Researcher: The target is a dynein light chain from Panagrolaimomorpha: MENKNVAAGADSDAQDTSKSRKVSIKASEMSVEMMEKAVLLADEAMQKYNDDGDIAQHIKNGFDLMCPPWHCVVGRKFSSLITHEHGYFLYFFIGKLACVLFKARD

The starting design is an 80-residue minibinder: MKYKALFFPASKGHYYINVQGNEKIAKEIKKALKDYKVEIEKSGKYVNINIDYDKKGKPPTKKQAKEVKKKAKKVIKELQ

The two are predicted to dock like this:
């Protein structure tokens, strides 16, 4: 069982609108299918919620339907260093919002 | 060189394709989609492609989304 340490963060003051959302994958160990699920959940959450905490909850809830537990960090200004299970890490932006999704060690 | 691709319509006329580590494929996809506004962004080790269907941000039709995906997959196949 291998673990990895990765840094992930965000440094943006800008608020996103719901009108146009670019997606930028920064780091991934996930399959294409799982990355697609994460981005779709994030897009769905941003249509429903303005609060970053609610967005993170929405993404986590969707992923916890399979192989729980997952951890999700969502924000516009943060730093992190994460130890995660190998194969279970995704770091991406949707608009100005940074999203980190991973599984911790067992 | 392995290619990872994500294909989905965004809610506001945006289509996303990720071409990990291959800027040449991304540039050829942009050429194949000249009727669309296509932005290529290098971000770390990833090459992200973002496509606006009509430059006004309207949601894509199902036909438009299938066309973009088909053209992008054709380019990827021809260059791998």
């Amino acid at each position: 069982m291998e673990n990895k340490n990765v840094a992930a963060g965000a440094d943006s003051d800008a608020q996103d609108t719901s009108k146009s959302r670019k997606v930028s994958i920064k780091a991934s160990e996930m399959s294409v299918e799982m990355m697609e699920k994460a981005v779709l959940l994030a897009d769905e959450a941003m249509q429903k919620y303005n609060d970053d905490g609610d967005i993170a909850q929405h993404i986590k809830n969707g992923f916890d339907l399979m192989c729980p537990p997952w951890h999700c960090v969502v924000g516009r200004k943060f730093s992190s260093l994460i130890t995660h299970e190998h194969g279970y890490f995704l770091y991406f932006f949707i608009g100005k919002l940074a999203c980190v999704l991973f599984k911790a060690r067992d | 060189m392995k290619y990872k691709a994500l294909f989905f319509p965004a809610s506001k006329g945006h289509y996303y394709i990720n071409v990990q580590g291959n800027e040449k494929i991304a540039k050829e996809i942009k050429k194949a989609l000249k009727d669309y506004k296509v932005e290529i962004e290098k971000s770390g080790k990833y090459v992200n492609i973002n496509i606006d269907y009509d430059k006004k941000g309207k949601p894509p039709t199902k036909k438009q989304a299938k066309e973009v995906k088909k053209k992008a997959k054709k380019v990827i196949k021809e260059l791998q």

What does the site look like?

Modeller: The target offers a strand, V23 to S28, the preceding loop, K19 to K22, and a helical face running from V32 to Q47. The binder meets them with its sheet. Its first strand, including L6, F8 and S11, lies mostly along the helix, while Y46, N48 and N50 on its fourth strand hydrogen-bond to the target strand's backbone. All structures and effects on binding here are computed, not measured.

Researcher: What happens with the binder swaps Y16F and N50Q?

Modeller: They are predicted to destabilize the complex. In the parent sequence, Y16 rests against target V23 and I25, and N50 hydrogen-bonds to the V23 backbone. Losing a hydroxyl or lengthening the amide could each matter, but the candidate has no reliable pose to tell us which.

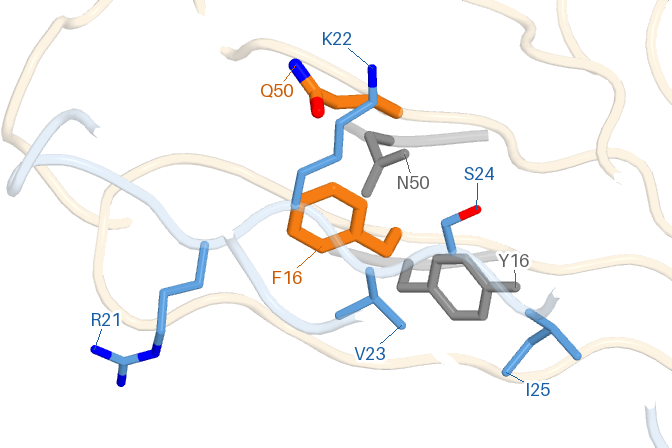
Y16F and N50Q near target K22, V23 and I25, with old side chains gray, new ones orange and target residues blue. Only one of the repeated predictions is pictured each time, with dashes for its possible hydrogen bonds; the discussion ignores those that don't recur across predictions.

Researcher: How about K4V with S11Q?

Modeller: Predicted stability is about the same, so the parent stays. Valine only grazes target V32, where lysine made fuller contact. Glutamine at 11 gives up serine's hydrogen bond to target R21, keeps one to D43 and adds one to Q47, plausibly an even trade.

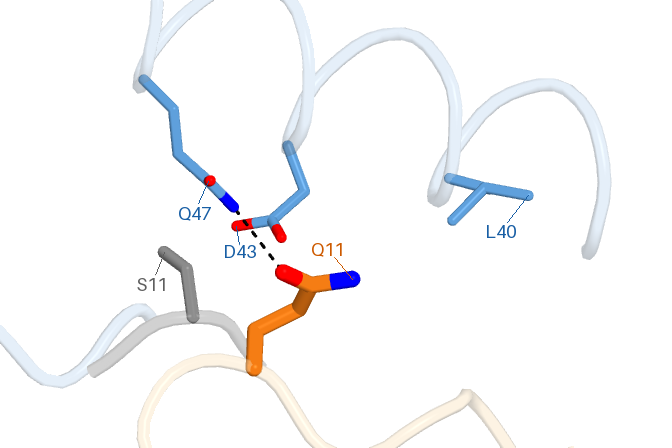
S11Q beside target D43 and Q47, with the old binder laid onto the new pose.

Researcher: And F7Q with N50E?

Modeller: This candidate is predicted to destabilize the complex, and its placement is uncertain. F7 only brushes target E36, whereas N50 bonds to the target backbone. Glutamate lacks asparagine's hydrogen-bond donor, which makes it a suspect, though F7Q may contribute.

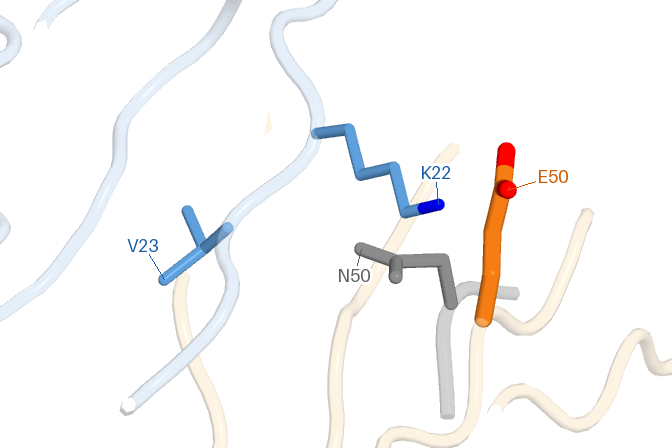
N50E beside target K22 and V23.

Researcher: What do A5G and L6E do?

Modeller: They leave predicted stability essentially unchanged and are not kept. Glycine loses alanine's faint touch on target V32. L6 lies against target V32, M35 and E36, while glutamate retains only V32. Binder F8 also shifts from target V23 to E36. The contacts don't explain why trading leucine for a charge costs so little.

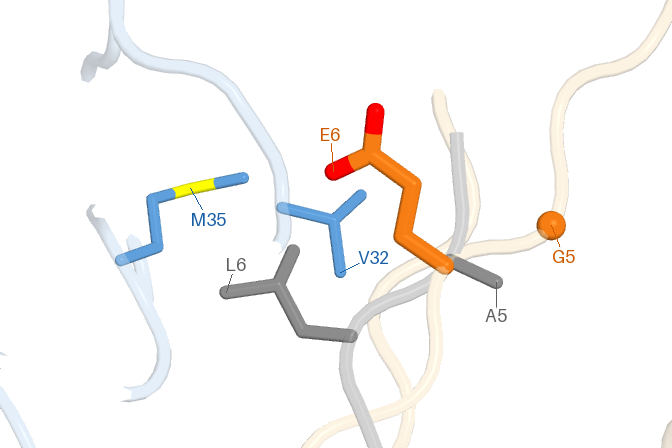
L6E and A5G near target V32 and M35, with the old binder laid onto the new pose.

Researcher: What about H14Y and N50R?

Modeller: Destabilization is predicted, with no dependable pose. H14 sits at the fringe, by target S20 and R21. Arginine at 50 would replace a short amide with a long positive side chain beside target K22, an unpromising match, but the two swaps cannot be separated.

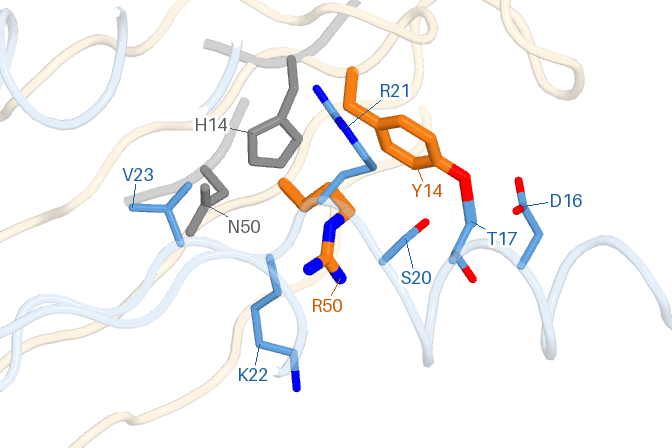
H14Y and N50R near target S20, R21, K22 and V23.

Researcher: Suppose the swaps are F7D and Y16R.

Modeller: The complex is predicted to be less stable. Aspartate would put an acid near target E36, and arginine would replace the ring covering target V23 and I25. Either could be unfavorable, but without a trustworthy pose that remains inference.

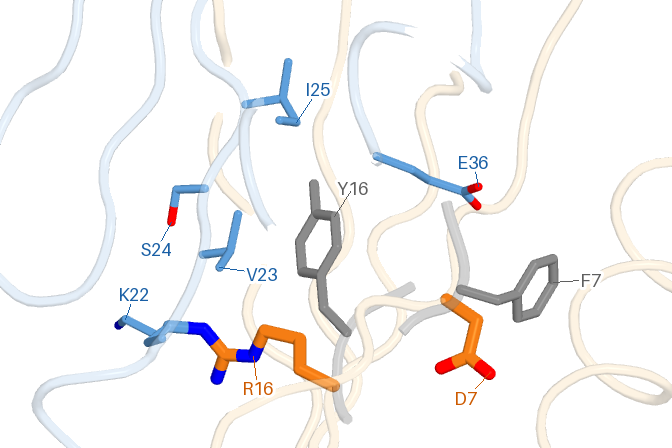
Y16R and F7D near target V23, I25 and E36.

Researcher: And F8Y together with N48Q?

Modeller: That pair is predicted to destabilize the complex. F8 contacts the nonpolar target residues V23 and V39, and N48 hydrogen-bonds to target S24 and the I25 backbone. A longer amide might overshoot those partners, though the new pose is too uncertain to show it.

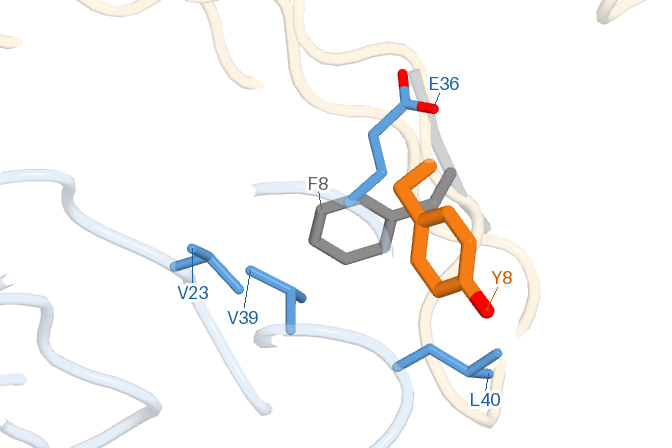
F8Y near target V23, E36, V39 and L40.

Researcher: How do L6M and A10L fare?

Modeller: They are predicted to stabilize the complex, and this candidate becomes the parent sequence. Flexible methionine keeps leucine's contacts and also reaches target I25. L10 lies against target R21 and D43, which alanine hardly reached. Binder F8 moves from target V23 to E36, and binder N18 leaves I25. Fuller packing probably helps, but neither swap can claim the gain alone.

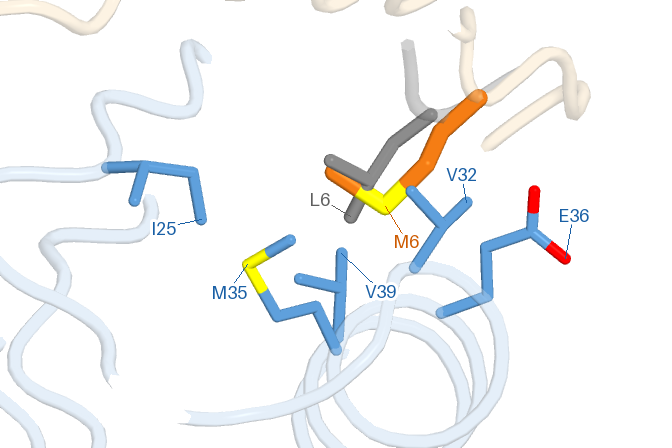
L6M among target I25, V32, M35, E36 and V39.

Researcher: On that parent, what about F8Y with E39D?

Modeller: No real change in stability is predicted, so neither is kept. Tyrosine stays against target V39 and L40 but loses E36. On the binder's third strand, the shorter aspartate preserves the salt bridge to target K22. Tolerance of tyrosine here points toward N48Q in the earlier loss, although the parent differs.

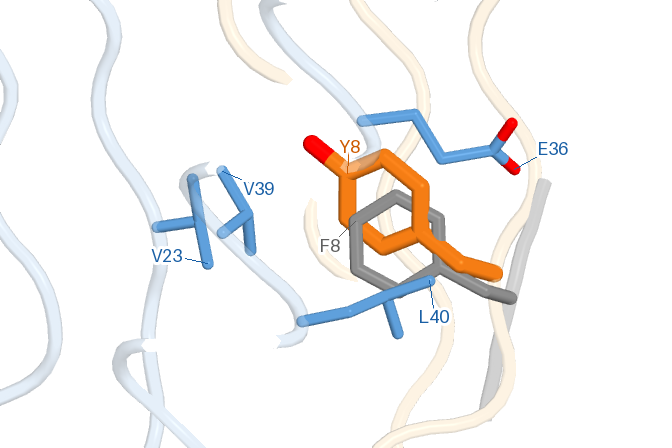
F8Y beside target E36, V39 and L40.

Researcher: What comes of Y46L and N48F?

Modeller: They are predicted to destabilize the complex severely. Y46 lies along target I25 to S28 and hydrogen-bonds to the S28 backbone, while N48 bonds to S24 and I25. No credible pose emerges, but neither new side chain can form such bonds, which likely matters against a strand's exposed polar edge.

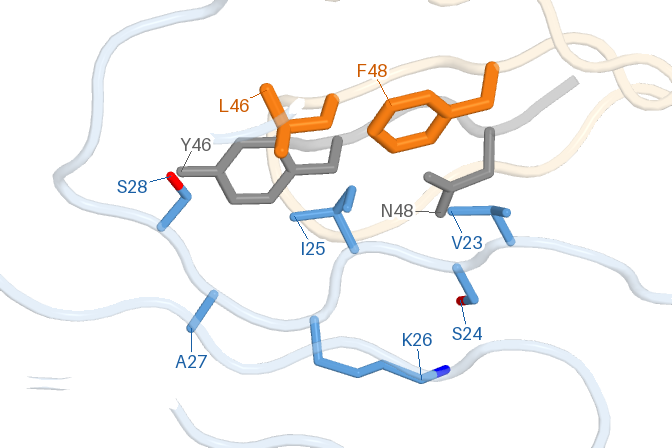
Y46L and N48F along target V23 to S28.

Researcher: And M6Q alone?

Modeller: Predicted stability holds about level, and methionine stays. Glutamine retains target V32 but loses I25, M35 and E36, and binder F8, S43 and Y46 each shed some contact. As with L6E, position 6 seems more forgiving than its contacts suggest.

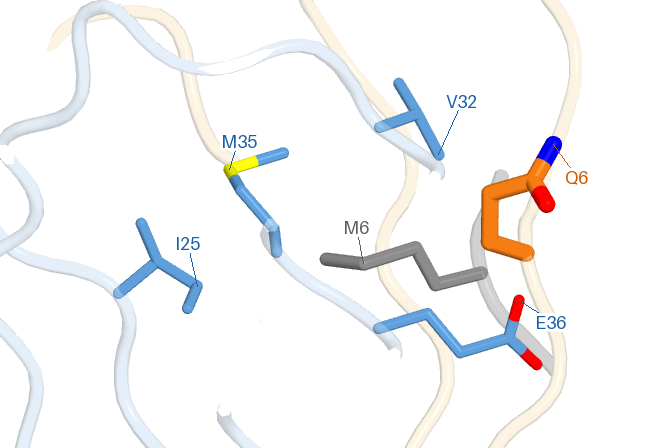
M6Q near target I25, V32, M35 and E36.

Researcher: What about F8L with V68I?

Modeller: The pair is predicted to stabilize the complex greatly, and both swaps enter the parent sequence. L8 meets the same target residues as phenylalanine, E36, V39 and L40, while binder M6 loses V32. Position 68, in the binder's second helix, has no persistent target contact before or after. Leucine may fit the helical face better, or isoleucine may firm up the binder's fold, but the contacts don't settle it.

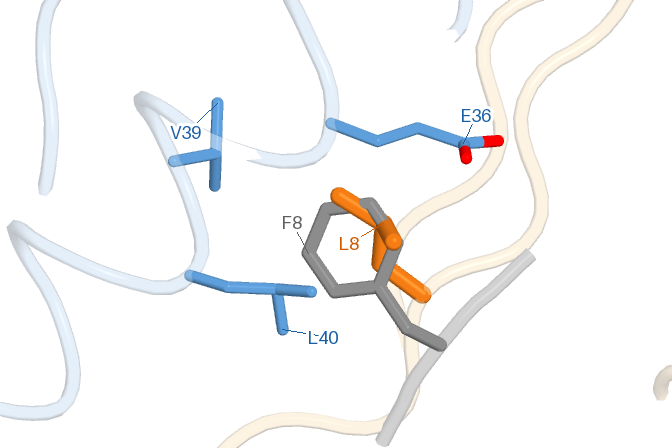
F8L against target E36, V39 and L40.

Researcher: What if that leucine changes, with L8P?

Modeller: A large destabilization is predicted. Proline still meets target V39 and L40 but loses E36. Binder N50 also loses packing against target V23, although M6 gains I25. Proline has no backbone NH and suits strands poorly, so it probably distorts the binder's first strand.

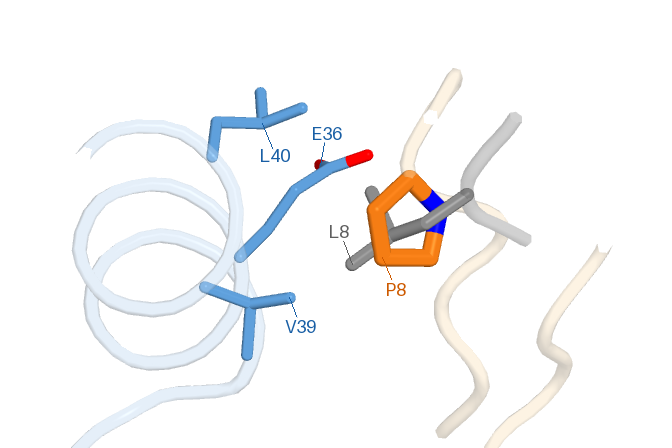
L8P beside target E36, V39 and L40.

Researcher: And K12Q, in the binder's loop?

Modeller: It is predicted to be neutral, and lysine stays. K12 lies against target R21, positive next to positive, while glutamine rests against target K19 instead. Removing that repulsion brings no clear benefit, perhaps because loop charges are well screened by water.

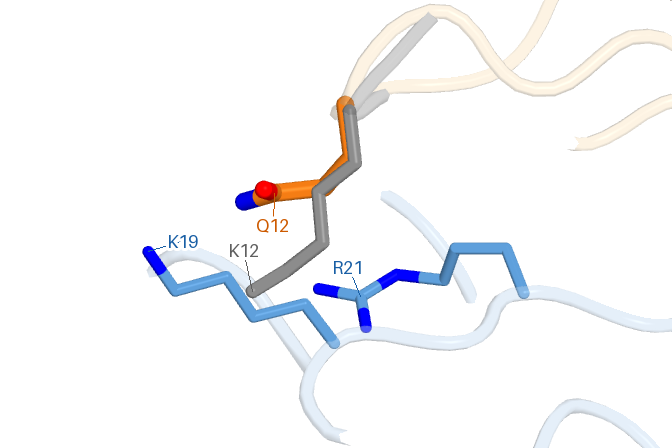
K12Q near target K19 and R21.

Researcher: What does N50E do by itself?

Modeller: It is predicted to destabilize the complex sharply. Asparagine nestles against target K22 and V23 and bonds to the V23 backbone, whereas glutamate only skims K19 and K22. The K22 salt bridge passes from binder E39 to E41, E41 loses its bond to target S24, and binder H14 loses its bond to the R21 backbone. N50 appears to hold a wider polar network in place, consistent with the losses in every earlier candidate that replaced it.

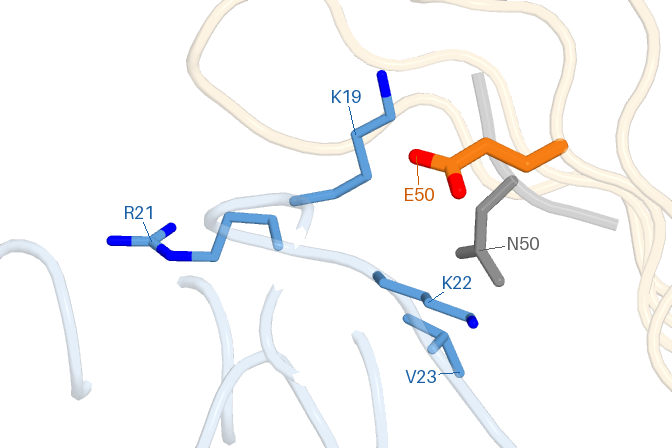
N50E near target K19, R21, K22 and V23.

Researcher: How about P9L?

Modeller: This swap is predicted to stabilize the complex and joins the parent sequence. Both residues only brush target L40, and binder K12 loses contact with target R21, so new packing does not explain it. Replacing proline may let the first strand adopt a more regular shape.

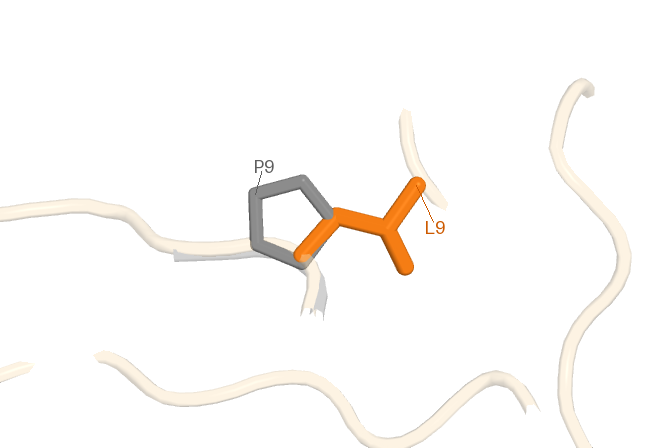
P9L on the binder, with no target residue close enough to be drawn.

Researcher: And L10F with K12Y?

Modeller: Strong destabilization is predicted. Phenylalanine keeps L10's current contacts with target V39 and D43 and adds V23. Tyrosine hydrogen-bonds to D43, whereas lysine only grazed target K19. However, binder S11 loses its bonds to target R21 and D43, including the backbone-mediated one. The rings may displace a well-seated serine, though neither can be blamed individually.

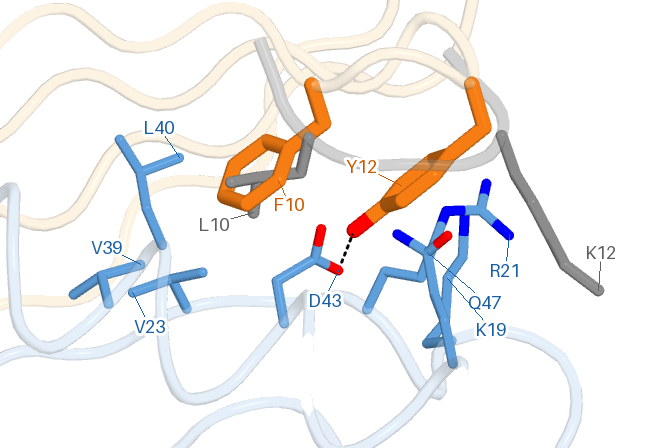
L10F and K12Y near target R21, V23, V39 and D43.

Researcher: What about A5W?

Modeller: Tryptophan is predicted to destabilize the complex, so alanine stays. Alanine scarcely reaches target V32, and the large ring manages only glancing contact with V32 and E36. Binder Y46 also loses contact with target K26. The bulk may disturb the sheet while burying little target surface.

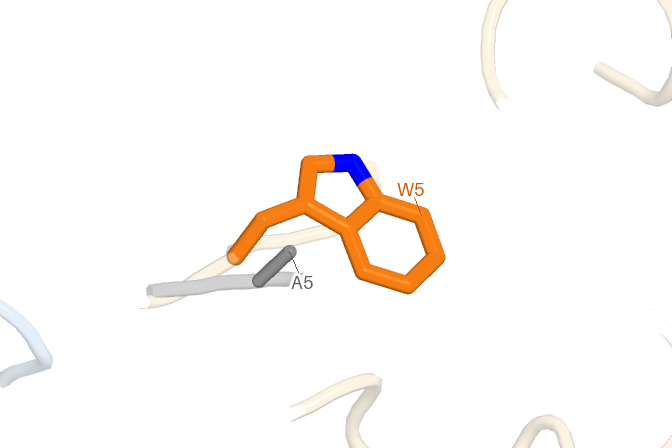
A5W on the binder, with no target residue close enough to be drawn.

Researcher: Which design comes out best overall?

Modeller: The one carrying L6M, F8L, P9L, A10L and V68I. It has a confidently modelled interface and is predicted to form a far more stable complex than the starting design.

Its sequence is: MKYKAMFLLLSKGHYYINVQGNEKIAKEIKKALKDYKVEIEKSGKYVNINIDYDKKGKPPTKKQAKEIKKKAKKVIKELQ

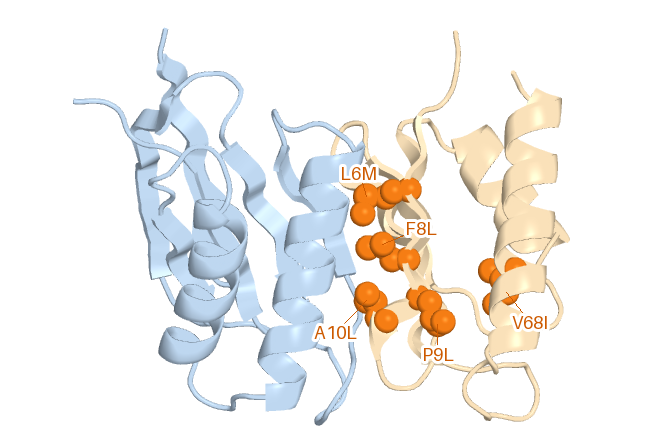
The final complex, with the target pale blue, the binder pale orange and side chains that differ from the start as orange spheres.

Researcher: So what does this target want from a binder?

Modeller: Along the target strand, the predictions favor precise hydrogen bonding: binder N50 to the V23 backbone, N48 to S24 and the I25 backbone, and Y46 to the S28 backbone. The evidence is clearest for N50, since the other two change only in pairs. Binder Y16 covers target V23, and the binder's acidic E39 and E41 pair with target K22 and K26, with aspartate also tolerated at 39.

Along the target helix, they favor medium-sized nonpolar side chains: leucines at binder 8 and 10 against target V39 and its neighbors, and methionine at 6, though that position accepts polar residues too. Binder 11 suits a polar side chain that can bond to target D43. The best design also has leucine at 9 and isoleucine at 68, which may act through the binder's own structure.

The predictions disfavor proline at binder 8 or 9, tryptophan at 5, aromatic rings at 10 and 12 together, and replacing the side chains that bond to the target strand's backbone.